The target is an anti-anti-sigma regulatory factor from Rhizorhapis, or possibly one domain of it. Its binding site is an almost entirely helical surface, where leucines and alanines lie among polar side chains and several arginines.

Target sequence: MKTINLPDVIDRTVATGLALELSDALGGNDGLIINAAKVRQIGQCGLQLLVSAALTSVRREQSFAIAEPSDAFAGAVRIAGLQRHLSGHAVQAL

The starting design is a 64-residue minibinder: SEAEEIKAIFKFFFDFLKEQGLDELFPELKKIEKELIDNEEADDDEKFKKFFAKVLEKIDKRKQ

Folding the sequences together gives this model.
Amino acid sequence: MKTINLPDVIDRTVATGLALELSDALGGNDGLIINAAKVRQIGQCGLQLLVSAALTSVRREQSFAIAEPSDAFAGAVRIAGLQRHLSGHAVQAL
Amino acid sequence: SEAEEIKAIFKFFFDFLKEQGLDELFPELKKIEKELIDNEEADDDEKFKKFFAKVLEKIDKRKQ
């Protein structure tokens, strides 16, 4: 199980590092958790990296989940129309 | 550099498309990449968003 903790702002520079981390994490076979608790701002590029990772996980039969999505993250997903494509639904704190 | 950042991000997307069997979309994605590299101030979120909407639609249709 690998966890990637998203920083507060995911712009293009941060997305470069995220792409490398996702590639590495998906190369393992342990499943992937994206912690989005700190996110204040995420753009289209970052969102599509996460959707692509989720769809790759489906194809490889590996688990994928968004953990503790902040309100800003959830709002960005909704504005982008990507709720259905981030499979497993954003996990809310219980 | 910004060009290298863009190439690194797009490599992930090319690999993703290849794994999904969507190689037919490589020329379009390559054009978007080139436009971003050639025009550093361009914010092509709309082109990128439309491209990925097409990708996601194709994946959804293929599965059902």
């Amino acid at each position: 199980m690998k966890t990637i903790n998203l920083p507060d702002v995911i712009d293009r520079t941060v997305a470069t590092g995220l792409a490398l981390e996702l590639s590495d994490a998906l190369g393992g076979n342990d499943g992937l958790i994206i912690n989005a608790a700190k996110v204040r701002q995420i753009g289209q590029c970052g969102l599509q990296l996460l959707v692509s990772a989720a769809l790759t996980s489906v194809r490889r039969e590996q688990s994928f989940a968004i953990a503790e999505p902040s309100d800003a993250f959830a709002g960005a997903v909704r504005i982008a129309g990507l709720q259905r494509h981030l499979s497993g639904h954003a996990v809310q704190a219980l | 550099s910004e060009a290298e950042e863009i190439k690194a991000i797009f490599k992930f997307f090319f690999d993703f498309l290849k794994e999904q069997g969507l190689d037919e979309l490589f020329p379009e994605l390559k054009k978007i990449e080139k436009e971003l590299i050639d025009n550093e101030e361009a914010d092509d979120d709309e082109k990128f968003k439309k491209f990925f909407a097409k990708v996601l639609e194709k994946i959804d249709k293929r599965k059902q």

All structures and effects on binding described here are computed, not measured.

Binder helix 1 lays I9, F12, F13 and F16 across the site, while its E19 pairs with target R60. Binder helix 3 adds F48, K49, F52 and L56, against target Q44, C45, Q48, V51 and H85. Each trial makes two substitutions in the best binder so far, the incumbent, and is compared with it.

Trial 1 combines F13S in helix 1 with K49I in helix 3. The phenylalanine rests on target Q48 and L49, the lysine on target Q44. The pair is predicted to diminish binding sharply. Isoleucine keeps the lysine's contact, whereas serine finds no lasting partner. Lost ring packing or lost charge may contribute, but the two cannot be separated.

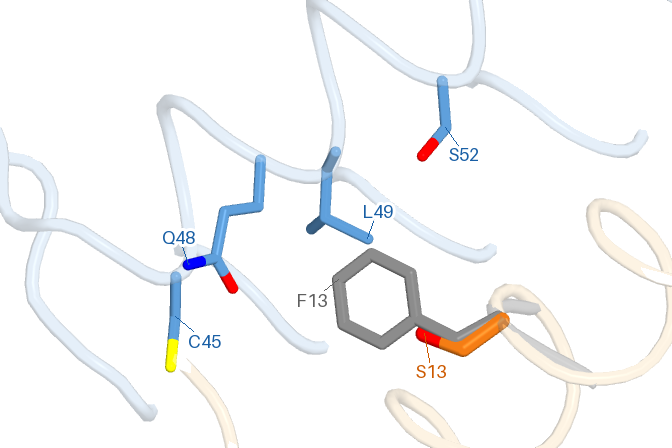
Binder F13S beside target C45, Q48, L49 and S52, with the old side chain gray, the new one orange and target residues blue. Throughout, dashed lines are the polar contacts of just the one model drawn; the text goes by what most predictions agree on, which may be fewer bonds.

Trial 2 makes F13V, replacing the same ring over target Q48 and L49, and R62Y, replacing a helix 3 arginine close to the like charge of target R59. Predicted binding is again greatly diminished. Valine only grazes target L49, and tyrosine holds no contact. Any relief of charge repulsion is apparently outweighed.

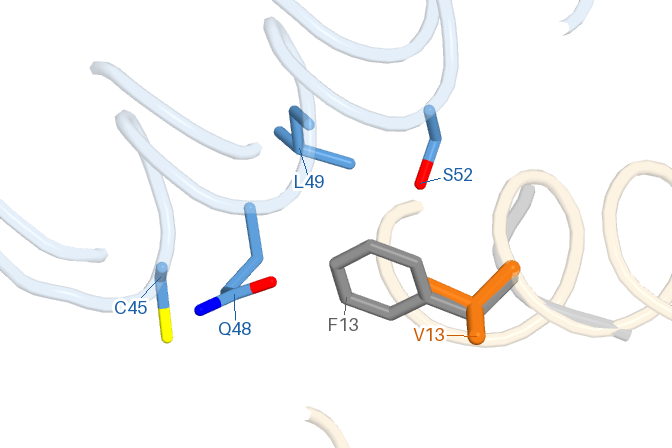
Binder F13V with target C45, Q48, L49 and S52.

Trial 3 introduces E2N in helix 1 and D44E in helix 3, where neither original residue consistently touches the target. Together they are predicted to boost binding, and both enter the incumbent. The asparagine hydrogen-bonds to target R12, and the glutamate forms a salt bridge with it. Binder I6 also settles against that arginine, and binder I59 against target L55. Glutamate's extra methylene plausibly supplies reach that aspartate lacks, though either substitution could drive the gain.

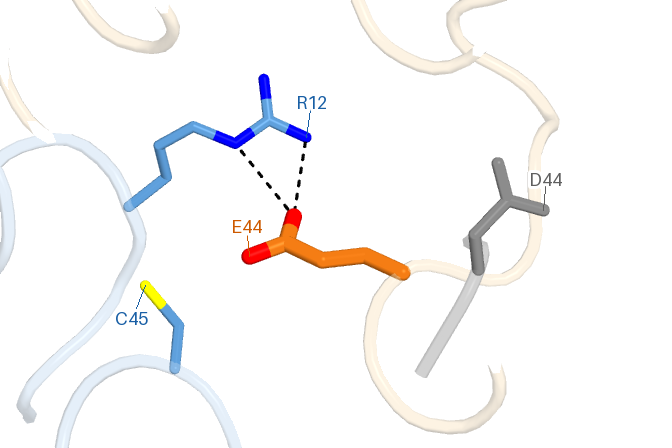
Binder D44E near target R12 and C45.

In trial 4, helix 3 receives F48S and D60L. The phenylalanine covers target C45, while the aspartate makes a salt bridge to target R84 and a hydrogen bond to target H85. This variant is predicted to diminish binding. Serine merely brushes target Q48, leucine does likewise with target R84, and binder D45 leaves target Q44. Losing nonpolar cover, polar bonds or both probably explains the decline.

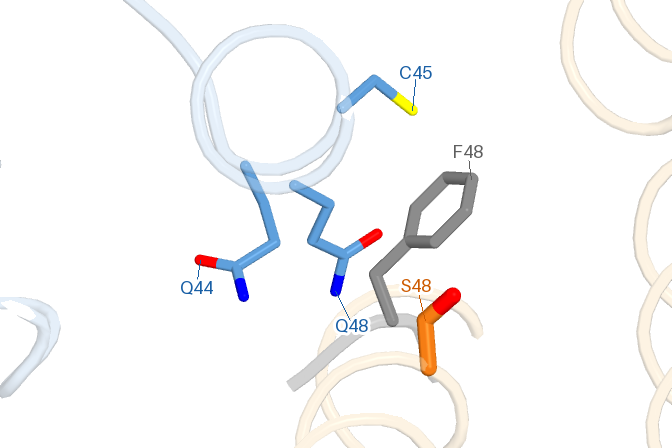
Binder F48S alongside target Q44, C45 and Q48.

Trial 5 pairs F13T, at the ring facing target Q48 and L49, with D45H, at a helix 3 aspartate touching target Q44. Binding is predicted to stay about level, so the incumbent stands. Threonine has no stable contact, and histidine scarcely reaches target R12. Binder I6 and I9 lose packing, but binder E5 gains a salt bridge to target R12, and binder F12 and E19 add contacts. These shifts may compensate; at least in this pairing, the ring is dispensable.

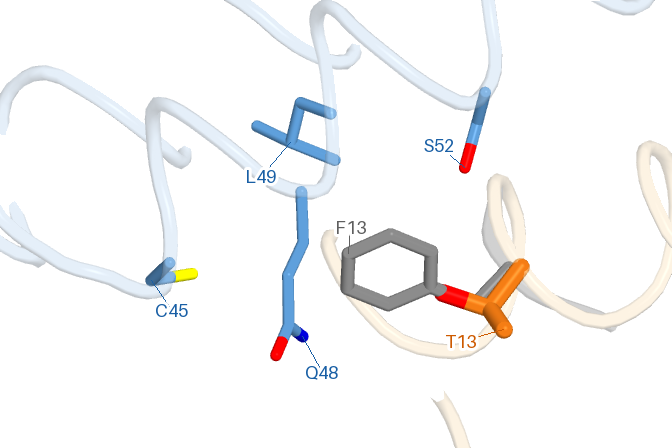
Binder F13T facing target C45, Q48, L49 and S52.

Trial 6 tests F13Y, adding a hydroxyl to the ring on target Q48 and L49, with Q20N, shortening a helix 1 side chain that skims target L55, T56 and R59. The combination is predicted to diminish binding greatly. Tyrosine retains the packing and hydrogen-bonds to the backbone of target C45, while asparagine skims only target R59. Binder I59 loses target L55. The hydroxyl may shift the fit, but the contacts do not readily explain so large a drop.

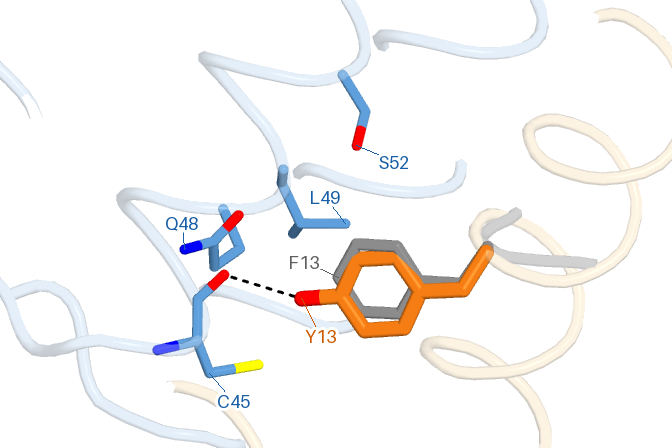
Binder F13Y among target C45, Q48, L49 and S52.

Trial 7 changes neighbours in helix 1 through F12L and F13D. The first ring lies among target A19, L22, S23, L26, L49 and A53, the second on target Q48 and L49. Computed binding diminishes steeply. The binder cannot be placed reliably, so its new contacts are unknown. Leucine may underfill the broad nonpolar patch, and aspartate would bring a charge beside target L49.

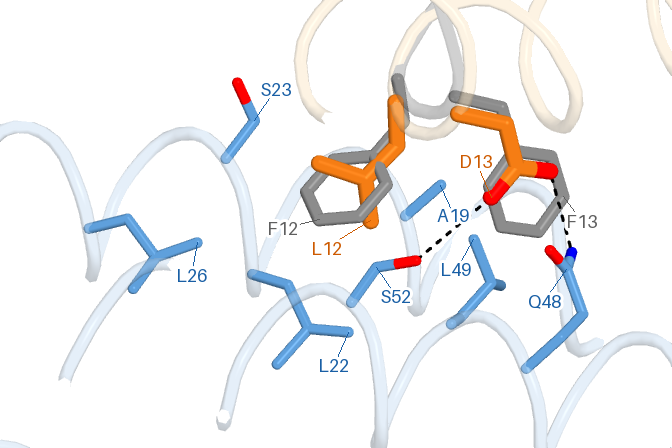
Binder F12L and F13D with target A19, L22, S23, L26, Q48, L49 and S52.

Trial 8 joins E19Q in helix 1 to F52I in helix 3. The glutamate has a salt bridge to target R60 and a backbone hydrogen bond with target R59; the phenylalanine leans on target Q48. These substitutions are predicted to diminish binding substantially. Glutamine keeps only the hydrogen bond, isoleucine still meets target Q48, and several helix 1 contacts disappear. The missing salt bridge is a likely cost, although the smaller side chain in helix 3 may matter too.

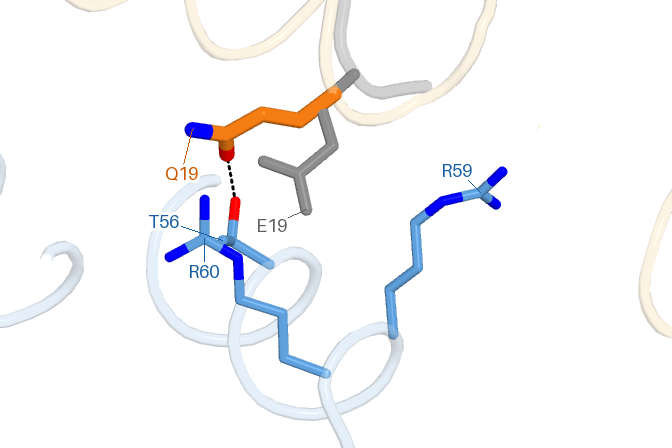
Binder E19Q next to target T56, R59 and R60.

Trial 9 applies F12P and F13V to the two rings that span the target from L22 and L26 to Q48 and L49. The prediction is severely diminished binding, with no dependable bound arrangement. Proline removes the aromatic surface and lacks a backbone amide hydrogen, so it probably disrupts helix 1 as well as the interface.

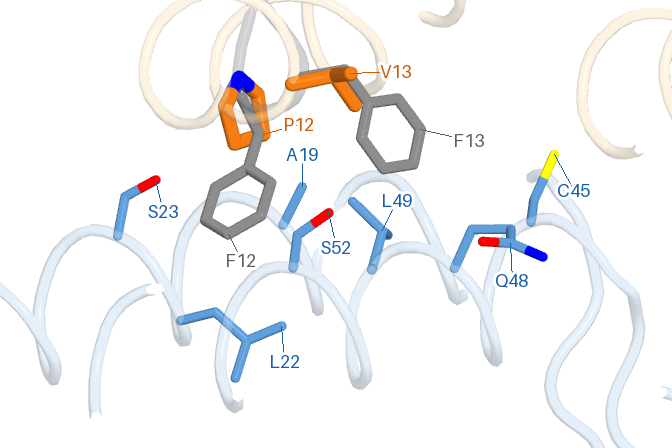
Binder F12P and F13V with target A19, L22, S23, C45, Q48, L49 and S52.

Trial 10 brings A8I to helix 1 and F48V to helix 3. The alanine hardly reaches target T16 and A19, and the phenylalanine sits on target C45. The changes are predicted to boost binding and are carried forward. Isoleucine lies against target T16 and L20, valine against target Q44 and C45. Binder E44 picks up target C45 as binder I9 releases it, and binder K49 reaches target A80. Filling a gap at one position while trimming bulk at the other may seat the helices better.

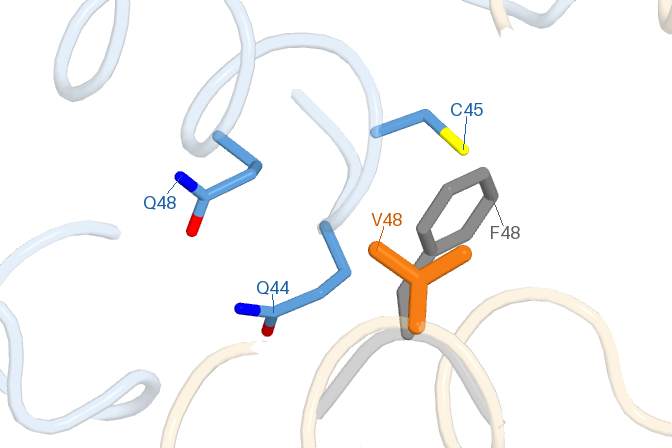
Binder F48V alongside target Q44, C45 and Q48.

Trial 11 consists of N2P and D60T. The asparagine hydrogen-bonds to target R12, and the aspartate engages target R84 and H85. Binding is predicted to diminish greatly, and the binder's position becomes uncertain. Proline cannot reproduce the side-chain hydrogen bond, nor threonine the salt bridge, so both ends of the interface may loosen.

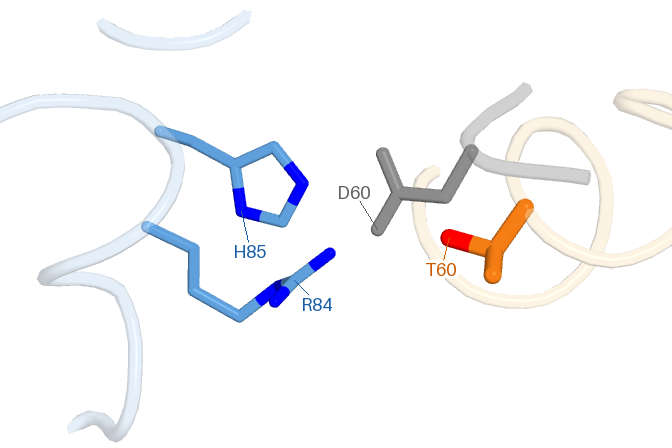
Binder D60T, overlaid on the earlier design's pose, near target R84 and H85.

Trial 12 places L56Y and K61E in helix 3. The leucine touches target V51 and H85, whereas the lysine has no regular partner. Predicted binding is essentially unchanged, and neither substitution is kept. Tyrosine retains both contacts, adds target Q48 and L82, and hydrogen-bonds to that glutamine; glutamate stays unengaged. Binder V48, K49 and I59 each give up packing, which perhaps cancels the gains.

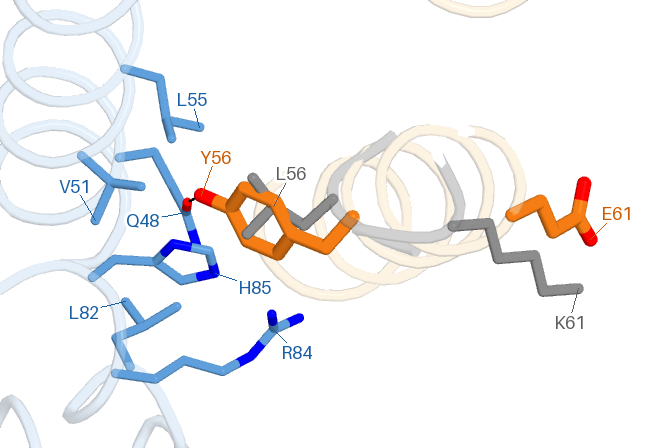
Binder L56Y and K61E with target Q48, V51, L55, L82, R84 and H85.

Trial 13 couples F12W with E44R. The phenylalanine nestles among target L22, S23, L26, L49 and A53, while the glutamate pairs with target R12 and touches target C45. This pairing is predicted to diminish binding strongly. Tryptophan preserves the packing and adds a hydrogen bond to target S52, but arginine puts a positive charge against target R12. Repulsion is the more obvious explanation, though tryptophan's bulk may also be costly.

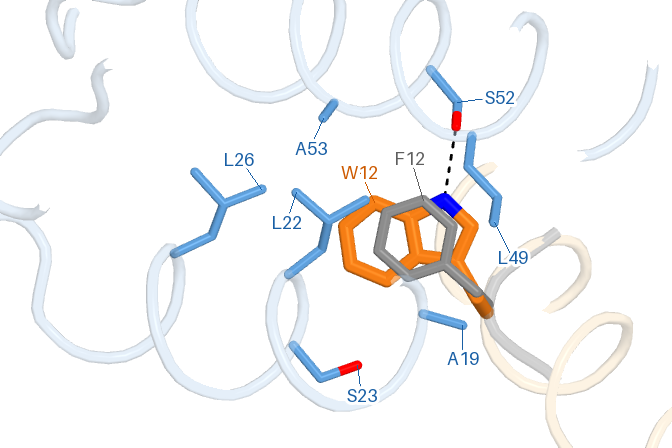
Binder F12W among target A19, L22, S23, L26, L49, S52 and A53.

Trial 14 makes D45T and R62Y. The aspartate now both touches target Q44 and hydrogen-bonds to its backbone, and the arginine remains near target R59. Diminished binding is predicted. Threonine keeps the packing without the hydrogen bond, tyrosine finds no partner, and binder K49 loses target A80. The lost bond may matter, as may the arginine's contribution to helix stability.

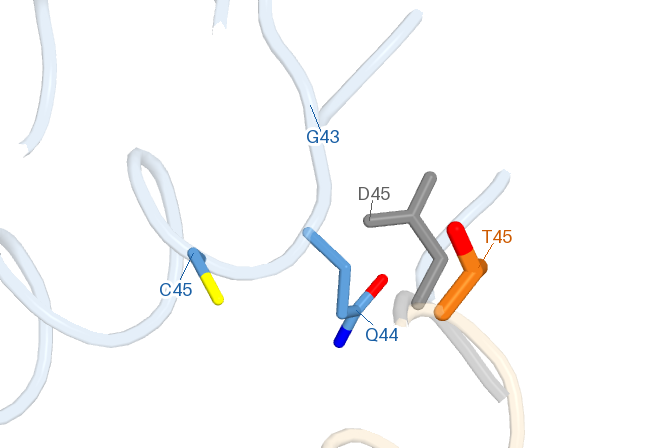
Binder D45T beside target G43, Q44 and C45.

Trial 15 combines F13I, at the ring on target Q48 and L49, with I59R, at a helix 3 isoleucine on target L55. Modelled binding diminishes sharply. The new isoleucine makes no persistent contact, arginine still meets target L55, and binder D45 loses its hydrogen bond. Since the threonine variant manages without the ring, charge beside a target leucine may be part of the cost.

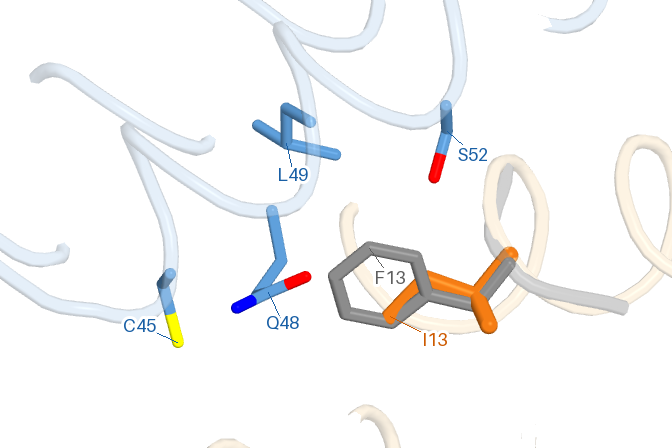
Binder F13I opposite target C45, Q48, L49 and S52.

Trial 16 enlarges two helix 1 residues with I6Y and I9F. The first isoleucine touches target R12, the second target A15 and T16. The pair is predicted to diminish binding heavily. Tyrosine adds a hydrogen bond to target R12, and phenylalanine extends to target C45 and L49. Binder E5 trades its packing on target R12, T13 and T16 for a salt bridge to the arginine. The larger rings may lift the start of the helix out of place.

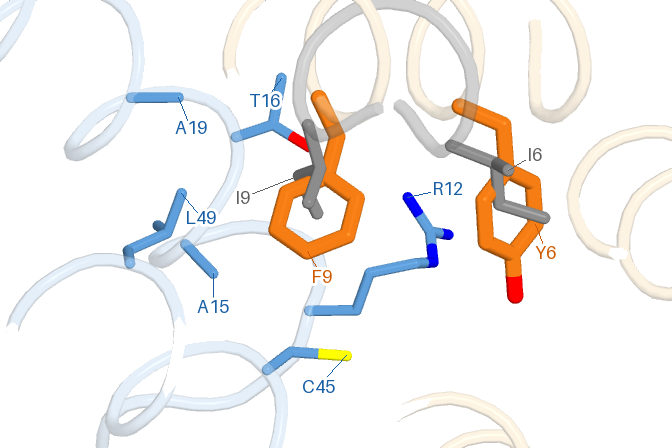
Binder I9F and I6Y with target R12, A15, T16, A19, C45 and L49.

The best design overall carries E2N, A8I, D44E and F48V, which together are predicted to boost binding greatly over the start, with a confidently modelled interface.

Final sequence: SNAEEIKIIFKFFFDFLKEQGLDELFPELKKIEKELIDNEEADEDEKVKKFFAKVLEKIDKRKQ

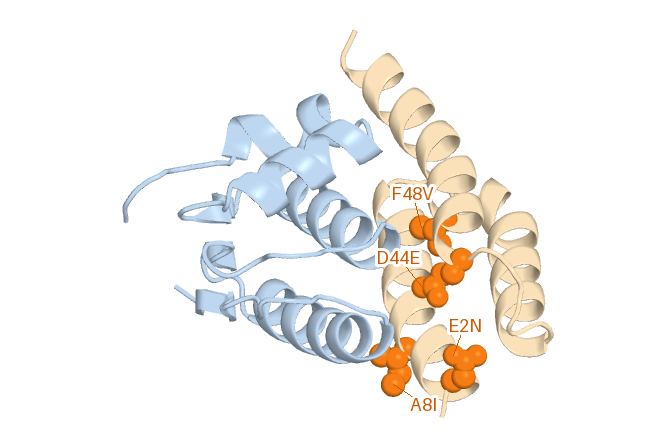
The final complex, with the target pale blue, the binder pale orange and side chains that differ from the start as orange spheres.

Against this target, the predictions favor a nonpolar centre bordered by polar partners for the arginines, although paired substitutions leave individual contributions uncertain. On binder helix 1, that means isoleucines at 6, 8 and 9, phenylalanine at 12 in the target's leucine-rich patch, and the untested F16 over target S52 and L55. Phenylalanine is the safest choice at binder position 13, where only threonine, accompanied by D45H, holds level. On binder helix 3, they favor a compact nonpolar V48 together with F52 and I59.

Around that centre, the preferred pairings are binder N2 and E44 with target R12, binder E19 with target R60, binder D45 with the backbone of target Q44, and binder D60 with target R84 and H85. The predictions argue against neutralizing or reversing these acidic residues, putting proline in helix 1, and adding bulk simply because it makes more contacts.